Student: The target is a bacterial glyoxalase-like domain protein: MQTHYLEIVTPDVDATCSALERIHGTTFSDPQMELGDARIAEMSDGGTIGVRAPMHSAEEAVARPYVLVEDIDAAVEAAREAGGEIALPPMEIPGRGKCAIYLLGGNQFGLWQTLP

The starting binder is a nanobody, numbered sequentially along its chain: EVQLVESGGGLVQPGGSLRLSCAASGVTFSTSIMGWFRQAPGKGREFVATHSRIRDGSRTNYADSVKGRFTISRDNAGNSVYLQMNSLRAEDTAVYYCLFSAAAVEYLAFAFGYWGQGTQVTVSS

Here is the predicted structure of the unmutated complex.
């Protein structure tokens, strides 16, 4: 099991990015439109961390991990069968593959299928 | 493949009106969120309005800056959304992007929705 994307939703994007740059010695990009204007940095294991603002007043700060999967349709069905509620069915992220989100145990979990 | 086709943008004087339309194709979901964001030059993308058909029913949401002036509506099939923009102001000048998502909640749709190519609205005297 490998985290492909770690999404950080925070009202303090630039401050959070600056702090993480100092803590980990990394550099965050400019906002990426296809990731909800997230600023991103590469993680040493090949995954990506993204920091973005809430896009709605009801959106709370969250850290949402997206686990890499080979077949996102099959993974969504497995999540549903395990008692997960599908909050976002598989959808295409331009240039990056497909992602989905399920709710389980009071937490939000992501799935990510990269491009072939 | 999901495709969104926007129309209705243009040049209008302050106080005027425009009606934007967006049609989604390639989708068959019982629940969905459609809406509009806008982006002025040099600014980030700003929420304008949504029409949600989710498990708790249908509802609309508006940014405070457009309440009372803009009205969002959606056709019976739910694949097309419209934005009636009245009493337009110079600050409404932006590219307006249509959004579609099968997300169960609006904030996920805003981050991970399908987006159109945008339609320009220009409000100038």
């Amino acid at each position: 099991m490998q985290t492909h994307y770690l999404e950080i939703v925070t009202p303090d994007v630039d401050a959070t990015c600056s702090a993480l740059e100092r803590i980990h010695g990394t550099t965050f990009s400019d906002p990426q439109m296809e990731l909800g204007d997230a600023r991103i940095a590469e993680m040493s294991d090949g995954g990506t961390i993204g920091v973005r603002a809430p896009m709605h007043s009801a959106e709370e700060a969250v850290a949402r991990p997206y686990v890499l999967v080979e077949d996102i349709d099959a993974a969504v069905e497995a999540a549903r069968e395990a008692g997960g509620e599908i909050a976002l069915p598989p959808m295409e992220i331009p240039g990056r593959g497909k992602c989905a989100i399920y709710l389980l145990g009071g937490n939000q979990f992501g799935l990510w299928q990269t491009l072939p | 493949e999901v495709q969104l086709v926007e129309s209705g943008g243009g040049l209008v004087q302050p106080g005027g009106s425009l009606r934007l339309s967006c049609a989604a194709s390639g989708v068959t979901f019982s629940t969905s969120i459609m809406g509009w964001f806008r982006q002025a030059p040099g600014k980030g993308r700003e929420f304008v309005a949504t029409h949600s058909r989710i498990r708790d029913g249908s509802r609309t949401n508006y940014a405070d800056s457009v309440k009372g002036r803009f009205t969002i509506s959606r056709d019976n099939a739910g694949n097309s959304v419209y934005l009636q923009m009245n009493s337009l102001r110079a600050e409404d000048t932006a590219v307006y992007y249509c959004l579609f998502s099968a997300a169960a909640v609006e904030y996920l749709a805003f981050a991970f929705g399908y987006w159109g190519q945008g339609t320009q609205v220009t409000v100038s005297s």

Where do they meet?

Tutor: Mostly through the binder's CDR3, which lies across target strands bearing A87, L88, M91 and I101 and reaches the loop around M55 and H56. All structures and outcomes here are computed, with no experimental confirmation.

Student: Binder R55 in CDR2 forms a salt bridge with target E85. In CDR3, A103 grazes target A87, L88 and P89, while Y114 rests on M91 and hydrogen-bonds to E92's backbone. Would R55Y+A103I+Y114Q tighten or loosen the grip?

Tutor: Loosen it, by prediction, so the start remains the parent sequence. No reliable pose emerges. Losing the salt bridge or the aromatic ring could matter, but the replacements cannot be judged separately.

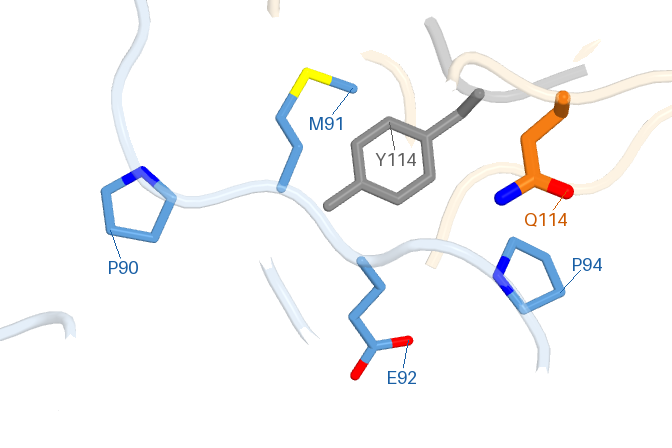
Y114Q near target M91 and E92, with the old side chain gray, the new one orange and target residues blue. Each close-up shows one of several predicted models, with close polar atoms joined by dashes; a bond that most other predictions lack is treated as absent in the text.

Student: Binder F112 sits among target E7, Y66, L88, I93 and C99. What's the binding outcome of F112W?

Tutor: A large predicted improvement, and it enters the parent sequence. Tryptophan keeps those neighbours, adds target L35, M91 and the target's own W112, and hydrogen-bonds to Y66. Binder A111 also gains target R52. The larger ring probably fills this mostly hydrophobic pocket better, while offering an NH that phenylalanine lacks.

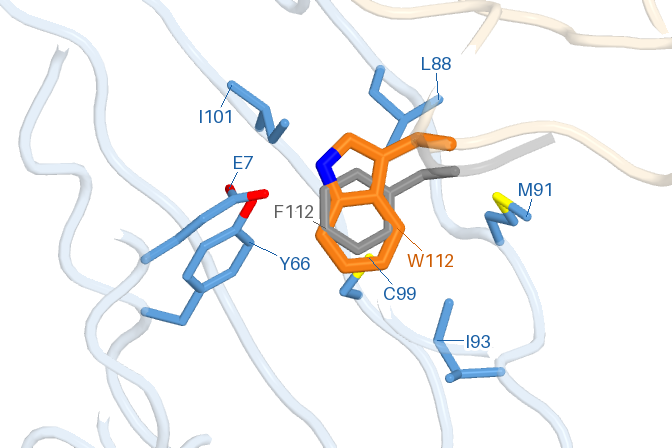
F112W among target E7, Y66, L88, M91, I93, C99 and I101.

Student: Binder L108 lies against target A87 and I101, while V105 brushes A87 and G113 brushes M91. Does V105T+L108A+G113K make the binder stick better?

Tutor: No, predicted binding is far worse, with no dependable pose. Shortening the leucine may uncover a hydrophobic patch, though the new polar groups could also be responsible.

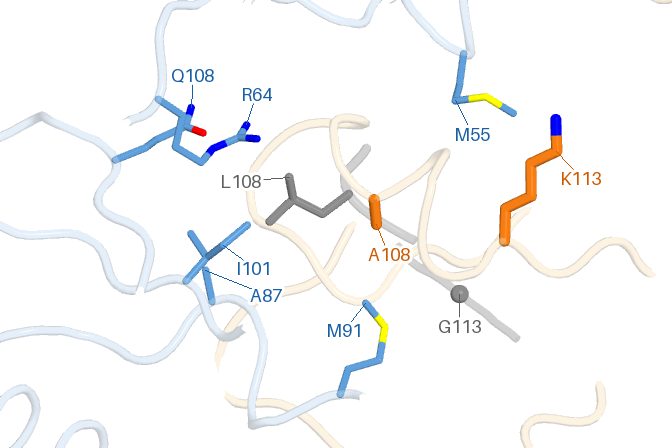
L108A and G113K, with target A87, M91 and I101.

Student: Binder A104 touches target A87, and their backbones share a hydrogen bond. Would binding be better or worse after A104L?

Tutor: Worse, apparently, in the model, so alanine stays. Leucine keeps the same contact and bond without reaching anything new, which leaves the decline unexplained.

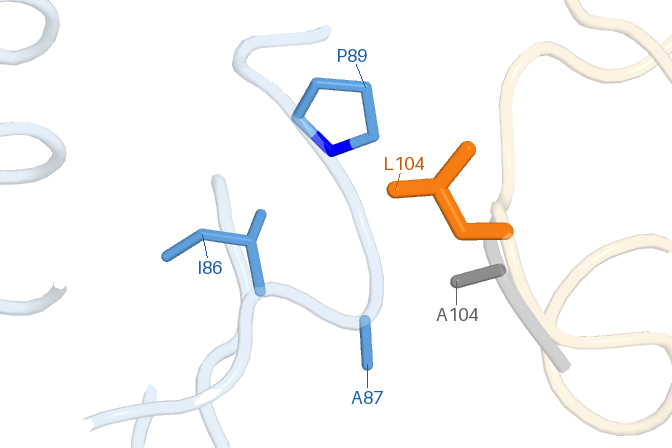
A104L beside target I86, A87 and P89.

Student: Binder Y107 leans on target H56 and E59. Would Y107W disrupt binding?

Tutor: No, it enhances predicted binding and joins the parent sequence. Tryptophan keeps both partners and adds target A58 and Q108. Its broader face likely covers more of this fairly polar edge.

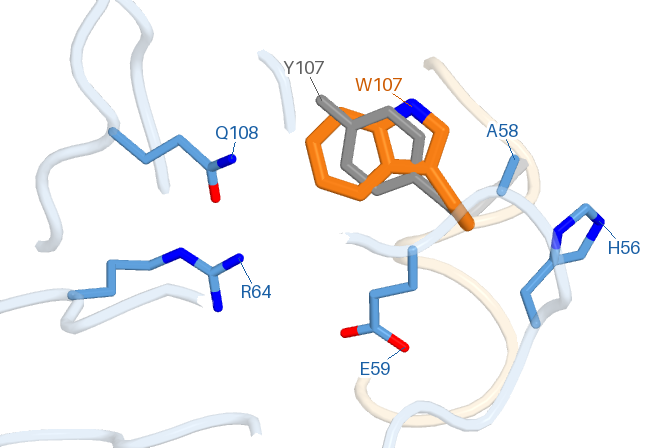
Y107W near target H56, A58, E59 and Q108.

Student: Binder F110 rests against target M55 and H56. Could F110I cost some grip?

Tutor: Yes, the modelled grip loosens sharply. Isoleucine touches the same residues, so the contacts offer no explanation. Branching next to the backbone may suit this part of CDR3 poorly.

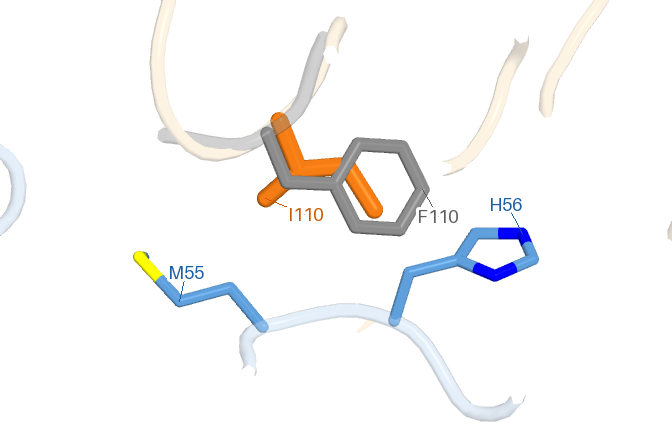
F110I beside target M55 and H56.

Student: Binder A103 skims target A87 and L88, L108 covers A87 and I101, and G113 skims M91. Would A103K+L108G+G113F tighten or loosen the grip?

Tutor: Loosen it greatly, the prediction says, leaving no trustworthy pose. Again the leucine's hydrophobic contact is removed, but two small residues also become bulky, so the blame is unclear.

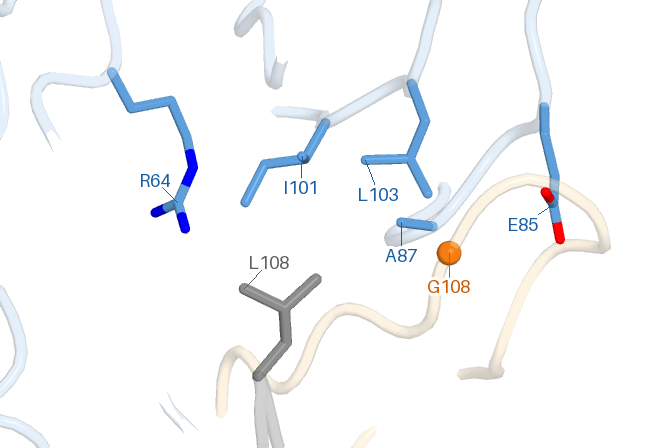
L108G laid onto the earlier design's pose, near target A87, I101 and L103.

Student: Binder E106 touches and hydrogen-bonds to target H56. What's the outcome of E106L?

Tutor: A large predicted reduction, and the pose becomes uncertain. Leucine's side chain cannot hydrogen-bond, so a polar partner for the histidine may matter in this parent sequence.

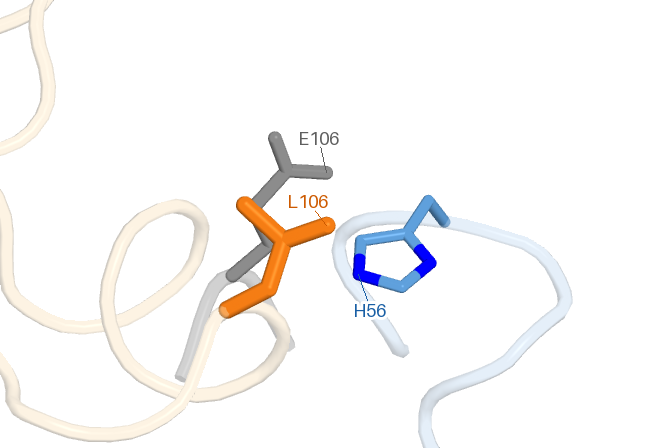
E106L beside target H56.

Student: Binder W112 now contacts target E7, L88, M91, I93, C99, I101 and W112, and hydrogen-bonds to Y66. Does W112G make it stick better?

Tutor: No, computed binding is much worse, without a credible pose. Glycine presumably leaves the pocket empty, removing a central anchor.

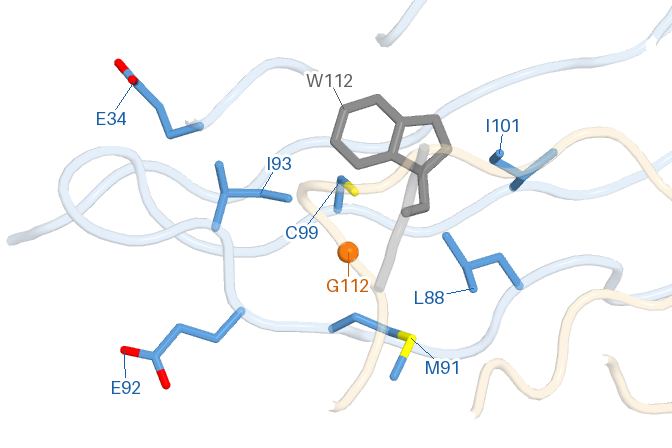
W112G with target L88, M91, I93, C99 and I101.

Student: Binder A102 touches target P89, A104 pairs with A87, and F110 meets M55 and H56. Better or worse after A102P+A104L+F110G?

Tutor: Better, as predicted, and all three enter the parent sequence. P102 shifts to target M91, L104 adds I86 and P89 while keeping its backbone bond, and G110 only grazes M55. Binder framework F37 picks up M55, while binder E106 no longer presses against H56, nor binder W112 against M91.

Since A104L alone was unfavourable, context seems to matter. Proline's rigidity and glycine's freedom may reseat the loop, but no single replacement can take the credit.

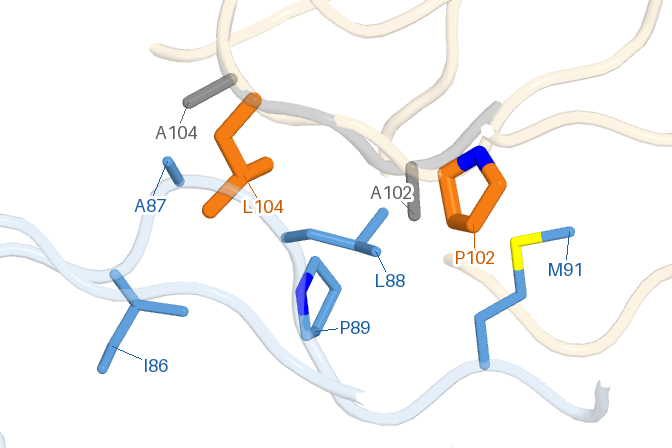
A104L and A102P along target I86, A87, L88, P89 and M91.

Student: Binder P102 and Y114 both touch target M91, Y114 also bonds to E92's backbone, and L104 spans I86, A87 and P89. Would P102S+L104S+Y114M disrupt binding?

Tutor: Yes, predicted binding is badly disrupted, and no convincing pose remains. Small polar serines probably suit this hydrophobic stretch poorly, though losing the tyrosine may contribute.

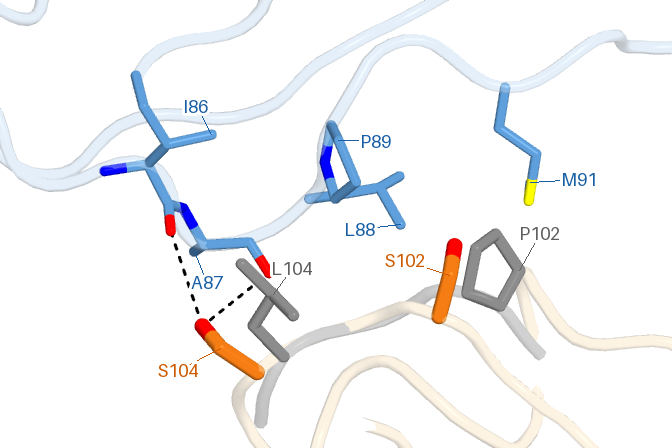
L104S and P102S along target I86, A87, L88, P89 and M91.

Student: Binder A103 still only brushes target A87 and L88. Could A103V cost some grip?

Tutor: Yes, the expected grip is far looser. Valine makes the same faint contacts, while binder A111 loses target R52. Extra bulk here may disturb the loop, which would also fit the earlier combinations containing isoleucine or lysine at this position.

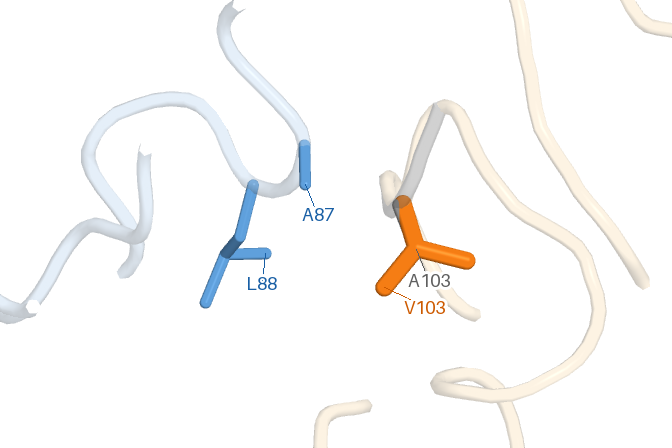
A103V beside target A87 and L88.

Student: Binder F29 in CDR1 grazes target P90, W107 covers H56, A58, E59 and Q108, and W112 fills the pocket around L88. Would F29S+W107S+W112F tighten or loosen the grip?

Tutor: Loosen it, in the prediction. Neither serine holds a steady contact, and F112 touches only target R64, L88 and I101. Binder F37, A111 and W115 lose target M55, R52 and M33, respectively. Removing both tryptophans is a plausible cause, since each helped when introduced alone.

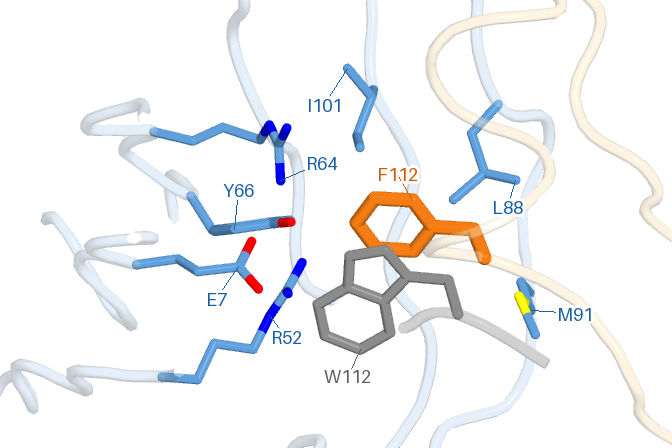
W112F among target E7, R64, Y66, L88 and I101.

Student: Binder P102 sits against target M91. What's the outcome of P102V?

Tutor: A steep predicted reduction. Valine touches target P89 instead, as alanine did, while binder W112 loses target E7 and binder W115 loses M33. Proline's ring may hold the backbone in a shape that positions these other residues.

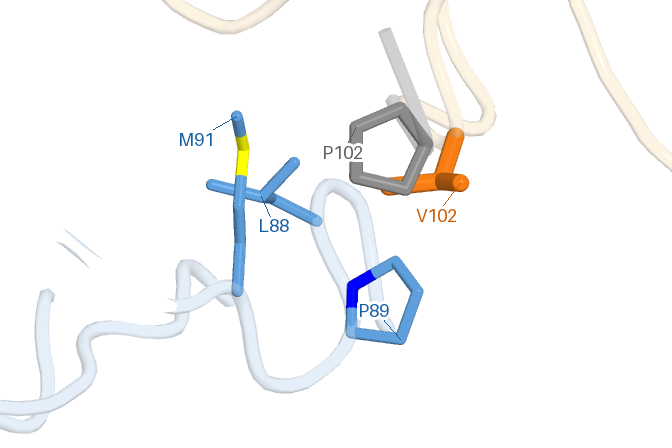
P102V near target L88, P89 and M91.

Student: Binder G113 just skims target M91. Does G113F make it stick better?

Tutor: No, modelled binding gets worse. The ring adds no real contact with M91, and binder W112 loses target E7. A bulky neighbour may nudge that tryptophan out of place.

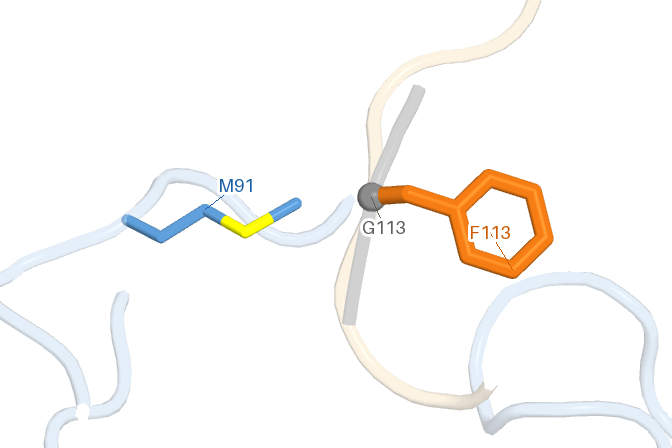
G113F beside target M91.

Student: Which design is best overall?

Tutor: The one carrying A102P+A104L+Y107W+F110G+F112W, predicted to bind far better than the start, with a confidently modelled interface: EVQLVESGGGLVQPGGSLRLSCAASGVTFSTSIMGWFRQAPGKGREFVATHSRIRDGSRTNYADSVKGRFTISRDNAGNSVYLQMNSLRAEDTAVYYCLFSPALVEWLAGAWGYWGQGTQVTVSS

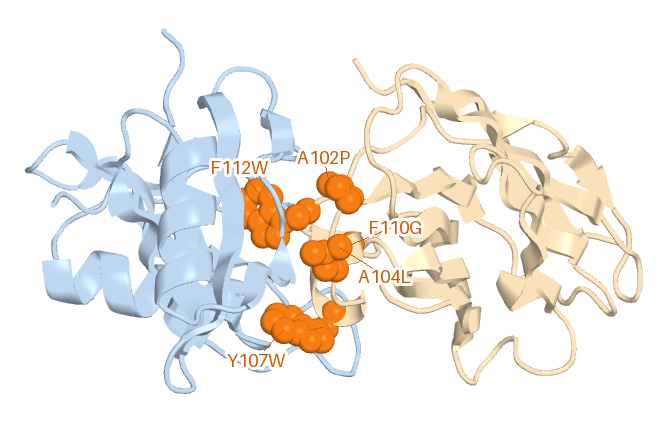
The final complex, with the target pale blue, the binder pale orange and side chains that differ from the start as orange spheres.

Student: So what does this target want from a binder?

Tutor: The predictions favor tryptophan at binder position 112, in the pocket lined by target L88, I93, C99 and I101, and another at 107, against H56 through Q108's corner of the site. They favor proline at 102, against target M91, with leucine at 104 and glycine at 110 as a set. The backbone bond from 104 to target A87 persists in every parent sequence.

They also support keeping polar glutamate at 106 and, less certainly because these changed only in combinations, L108 over target A87 and I101 and Y114 at M91 and E92. Avoid shrinking the tryptophans, putting isoleucine at 110, or adding bulk at 103 and 113, where slight contact does not appear to mean spare room.